Biochemist: A helix-borne phenylalanine, with alanines and charged residues nearby, stands out at this site on the EthD protein from Hyphomicrobiales.

The target sequence is: MIVRMAFFRGTIHPGHEQAFEAFVLERLKPMWLRFPGLRDLSIQFERARDDGAPPIPLVLSMRFDDWGALQHALADPIRMESRAVTAELLTLFDGKVEHHVFEA

The starting nanobody is: QVQLVESGGGLVQAGGSLRLSCAASGSTSIIKFMGWYRQAPGKQRELVAAIFILGFKYYADSVKGRFTLSRDNAKNTVYLQMNSLKPEDTAVYYCNVIFSGEYWGQGTQVTVSS

That residue is target F23. What is the evidence on binding around it?

Structural biologist: Every structure and outcome here is predicted by computation, and none is measured. Each candidate is compared with the parent, the best design so far.

Biochemist: What does F56->L do in the binder's CDR2?

Structural biologist: The starting nanobody has no reliable pose, so F56 has no assignable partners. The substitution is predicted to impair binding. Leucine is smaller and lacks the ring, but this candidate cannot be placed either, leaving the cause open.

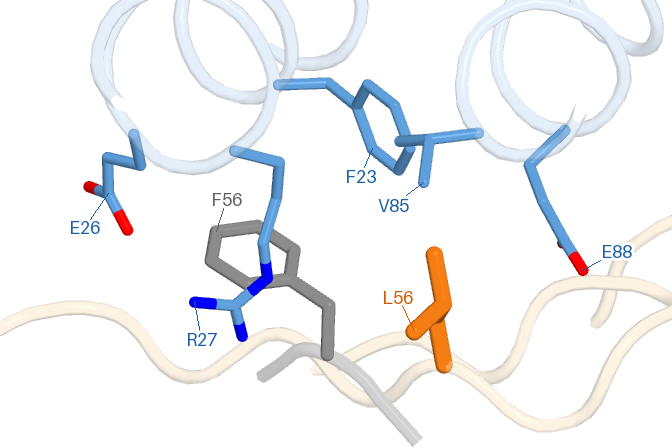
F56->L near target F23, E26, R27, V85 and E88, with the old side chain gray, the new one orange and target residues blue. These views use one predicted model apiece and draw its polar contacts as dashes; the text goes by what most predictions agree on, which may be fewer bonds.

Biochemist: And F33->L, in CDR1?

Structural biologist: F33's contacts are likewise unknown. The candidate is inferior by the score, with no dependable geometry to explain why.

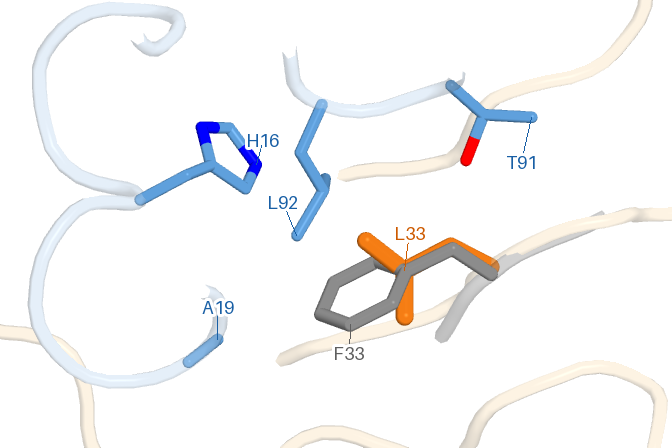
F33->L beside target H16, A19, T91 and L92.

Biochemist: F99->R puts a charge into CDR3. What follows?

Structural biologist: F99 has no established partner, and the score is essentially unchanged. The pose remains uncertain, and the parent stays.

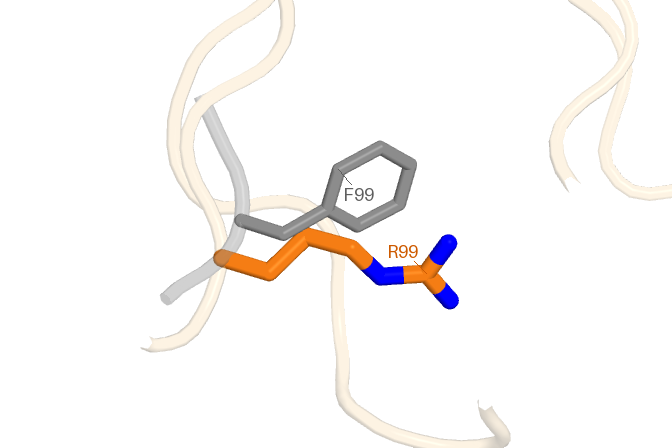
F99->R, with no target residue near enough to draw.

Biochemist: How about F52->L, in CDR2?

Structural biologist: What this ring touches is unresolved. Replacing it brings a predicted loss, which no trustworthy contacts account for.

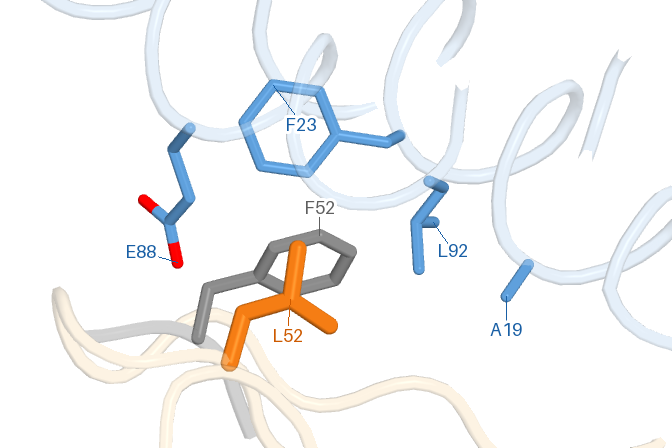
F52->L with target A19, F23, E88 and L92.

Biochemist: And F56->P?

Structural biologist: F56 still has no defined contacts, and proline is predicted to be damaging. This candidate also lacks a clear pose. Since leucine loses too, the aromatic ring may matter.

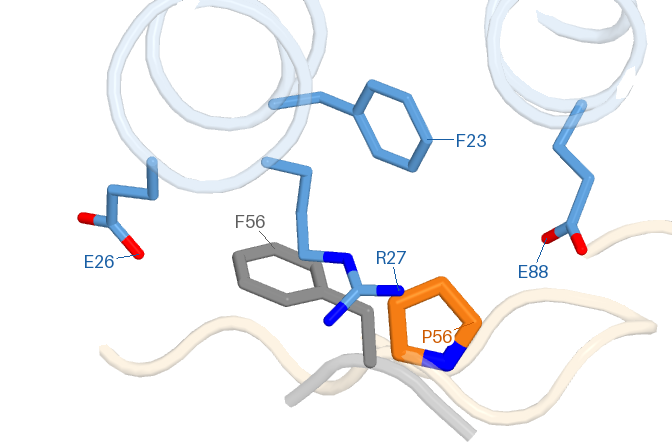
F56->P near target F23, E26, R27 and E88.

Biochemist: What about F52->H together with Y58->E?

Structural biologist: Neither CDR2 aromatic can be placed against the target. The pair is inferior by the score. Both positions become more polar, but the pose is unsettled and their effects cannot be separated.

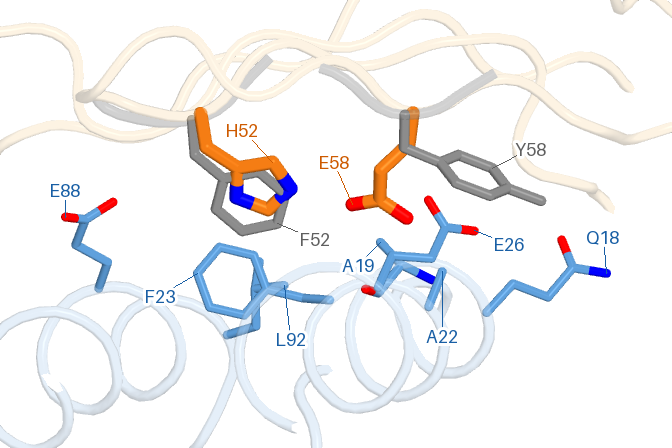
F52->H and Y58->E among target Q18, A19, A22, F23, E26, E88 and L92.

Biochemist: How does I53->L fare, also in CDR2?

Structural biologist: I53's partners are undefined. Leucine is predicted to improve binding, and this candidate becomes the parent. A credible pose appears, with the L53 backbone hydrogen-bonded to target E88. Leucine branches farther from the backbone than isoleucine, so it may let the loop adopt a shape that suits this bond.

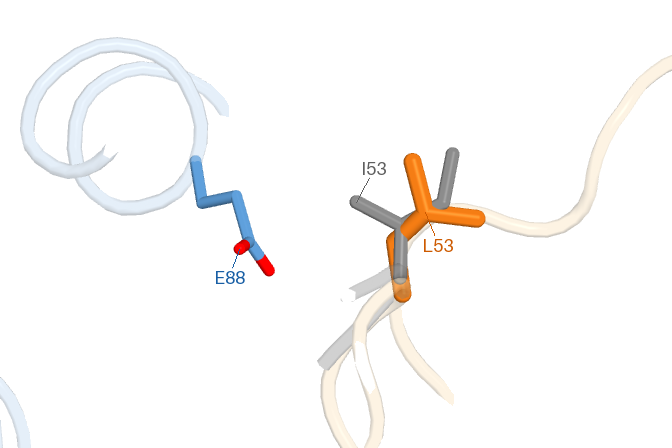
I53->L beside target E88.

Biochemist: What about K57->T in CDR2, combined with F99->R?

Structural biologist: Neither old residue touches the target consistently. The pair gives a predicted gain, and both substitutions carry forward. T57 and R99 make no persistent contact either, so contacts do not explain it. F99->R alone is neutral in the starting design, but that different background prevents crediting T57.

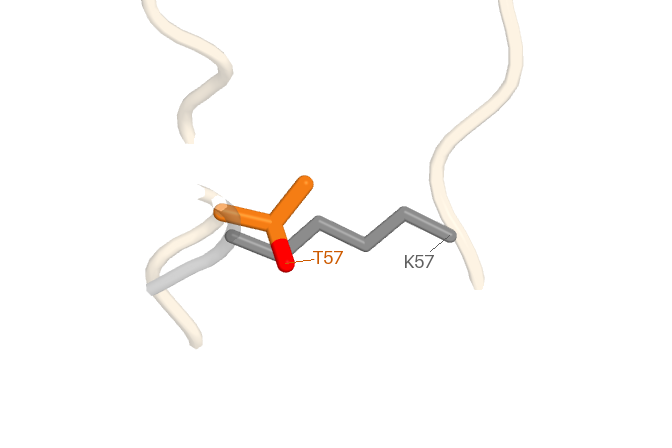
K57->T, with no target residue within drawing range.

Biochemist: And F33->K with L53->I?

Structural biologist: In this parent, F33 rests against target H16, A19 and L92, while L53's backbone bonds to target E88. The candidate is far inferior by the score and has no reliable placement. Lysine may put a charge against a largely nonpolar patch, and isoleucine reverses an earlier gain, so either could contribute.

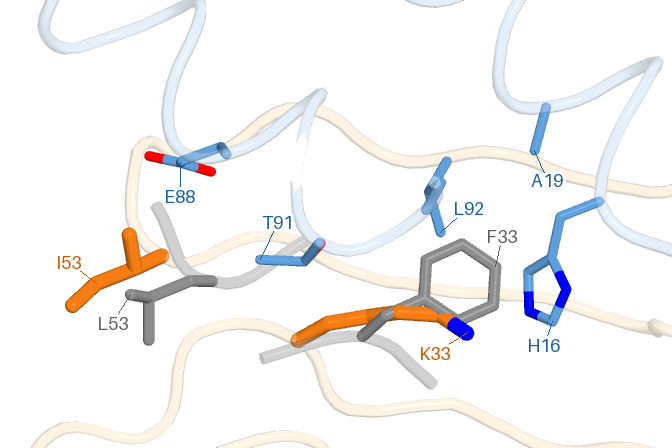
F33->K and L53->I near target H16, A19, E88, T91 and L92.

Biochemist: What does F33->P do?

Structural biologist: It removes the same ring from target H16, A19 and L92. This is predicted to boost binding greatly, making it the new parent.

P33 lies against target T91, and the pose shifts. Binder framework residue Y37 now packs against target H16, while binder L54 gains contact with target A84 and a backbone hydrogen bond to target R27. In exchange, binder K32 leaves target T91, binder L47 leaves target A19, and Y37 loses its hydrogen bond to the backbone of target G15.

Proline restricts the backbone and may shape CDR1 for this arrangement. Simply removing the ring seems insufficient, since the leucine and lysine candidates lose, although one has a different parent and the other a second substitution.

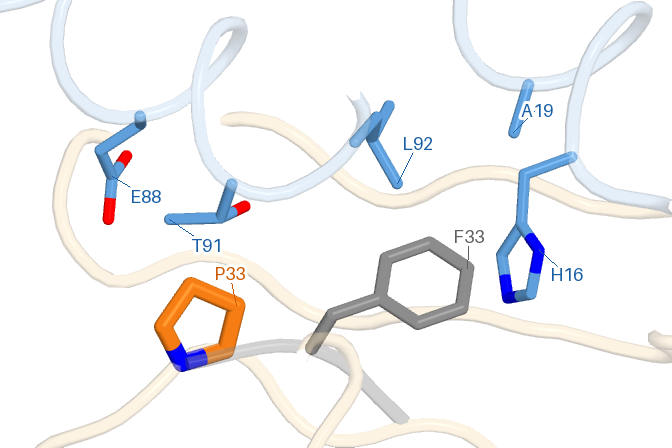
F33->P with target H16, A19, E88, T91 and L92.

Biochemist: How about P33->I plus I98->R, which is in CDR3?

Structural biologist: P33 touches target T91, and I98 touches target L92. The predicted loss is large, and the pose becomes indeterminate. Losing proline's constraint or pressing a charge against leucine could each be responsible.

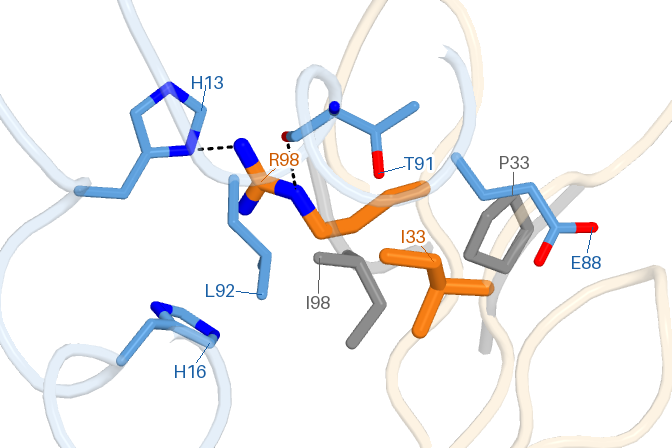
P33->I and I98->R near target H13, H16, E88, T91 and L92.

Biochemist: And L53->D with L54->I?

Structural biologist: Both CDR2 leucines make backbone hydrogen bonds to target E88. L54 also bonds to target R27 and nestles against A84, V85 and E88. The pair is predicted to diminish binding sharply, and no new contacts can be trusted. Aspartate may repel E88, while isoleucine's branching may distort the loop, but neither effect is isolated.

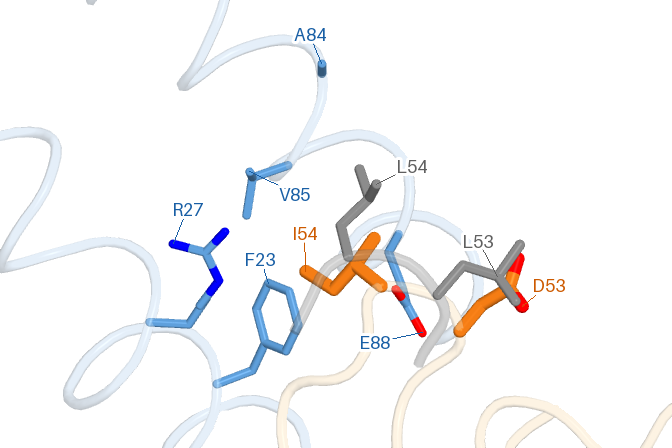
L53->D and L54->I beside target F23, R27, A84, V85 and E88.

Biochemist: What happens with Y58->V and R99->L?

Structural biologist: Y58 hydrogen-bonds to target Q18 and lies along Q18, A19 and A22. In the current parent, R99 reaches the target too, forming a salt bridge with D94 and a hydrogen bond to the F93 backbone. The candidate is far inferior by the score, with no convincing pose. Neither new side chain can form hydrogen bonds, so the loss could arise at either position.

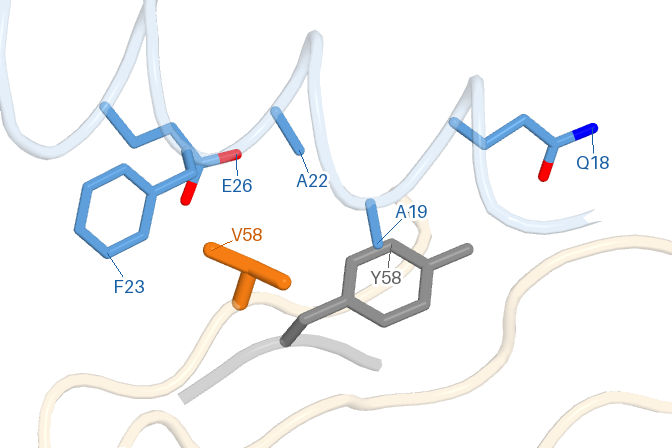
Y58->V near target Q18, A19, A22, F23 and E26.

Biochemist: And R99->V by itself?

Structural biologist: It replaces the arginine engaging target F93 and D94, and is predicted to be severely damaging. The nanobody is no longer reliably placed. This single change suggests that arginine's reach and charge matter in this parent.

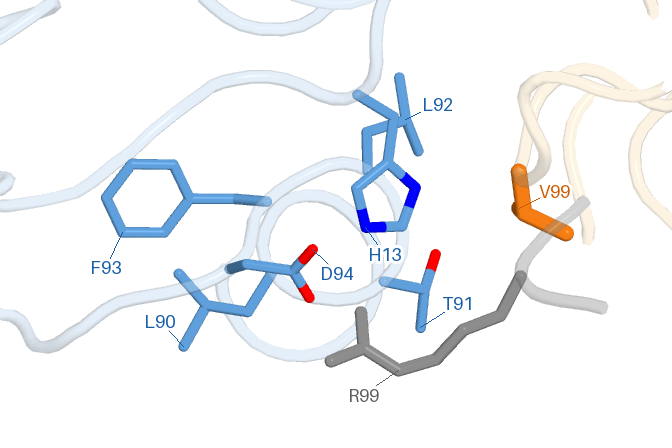
R99->V with target H13, L90, T91, L92, F93 and D94.

Biochemist: What about R99->I?

Structural biologist: The same links to target F93 and D94 are at stake. Again there is a large predicted loss and an unresolved pose. Isoleucine's extra carbon presumably cannot replace a charged hydrogen-bond donor.

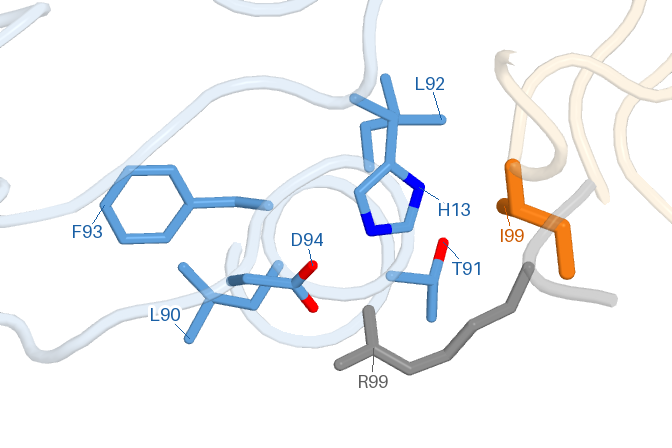
R99->I beside target H13, L90, T91, L92, F93 and D94.

Biochemist: How does F52->N fare?

Structural biologist: F52 sits against target F23, E88 and L92. Asparagine is predicted to impair binding greatly, and its contacts cannot be assigned. A small polar amide probably cannot cover the nonpolar surface of F23 and L92. The earlier leucine loss suggests that ring size or shape counts as well as hydrophobicity.

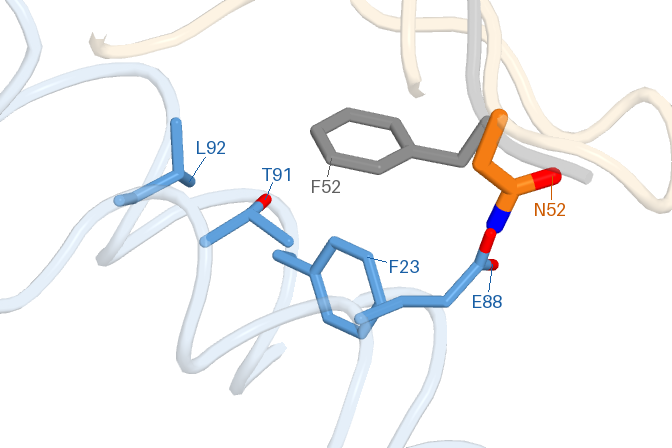
F52->N laid onto the parent's pose, near target F23, E88, T91 and L92.

Biochemist: And F52->N with R99->S?

Structural biologist: F52 covers target F23, E88 and L92, while R99 holds target F93 and D94. This candidate is far inferior by the score and has no settled placement. F52->N alone causes a large loss, so serine's share is unknown.

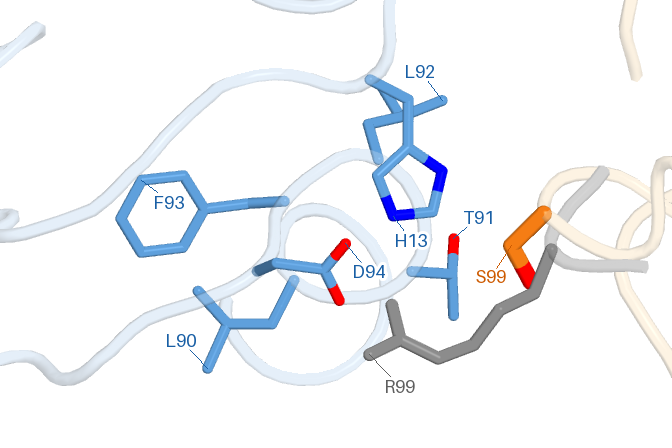
R99->S laid onto the parent's pose, near target H13, L90, T91, L92, F93 and D94.

Biochemist: Which design comes out best overall?

Structural biologist: The one carrying F33->P, I53->L, K57->T and F99->R. It is far superior to the start by the score, and its predicted interface is moderately confident.

Its sequence is: QVQLVESGGGLVQAGGSLRLSCAASGSTSIIKPMGWYRQAPGKQRELVAAIFLLGFTYYADSVKGRFTLSRDNAKNTVYLQMNSLKPEDTAVYYCNVIRSGEYWGQGTQVTVSS

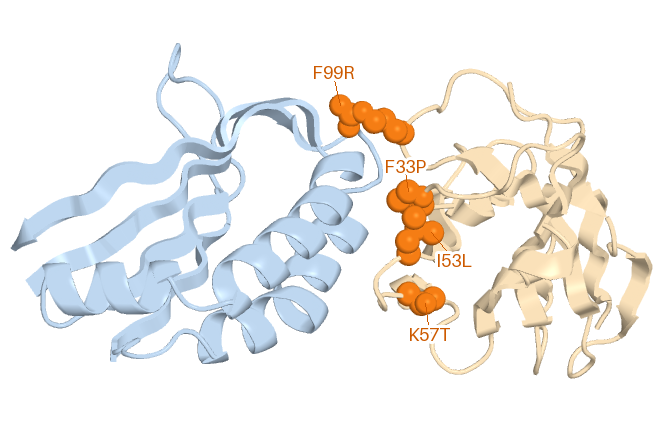
The whole final complex, with the target pale blue, the binder pale orange and side chains that differ from the start as orange spheres.

Biochemist: What does this target want from a binder?

Structural biologist: The predictions favor a CDR2 that lays aromatic and nonpolar side chains across the target's helices. Binder F52 covers target F23 and L92, F56 meets target A22, F23, E26 and R27, and Y58 adds a hydrogen bond to target Q18. Leucines at binder positions 53 and 54 present their backbone to target E88.

Around that core, they favor proline at binder position 33, against target T91, and arginine at 99, reaching target F93 and D94. Binder I98 touches target L92, and framework Y37 and L47 meet target H16, though no candidate isolates their contributions.

The predictions argue against shrinking the aromatics at 52 and 56 or putting aliphatic residues at 99. Less certainly, because the evidence comes from paired substitutions, they also disfavor positive charge at 33 or 98 and negative charge at 53 or 58.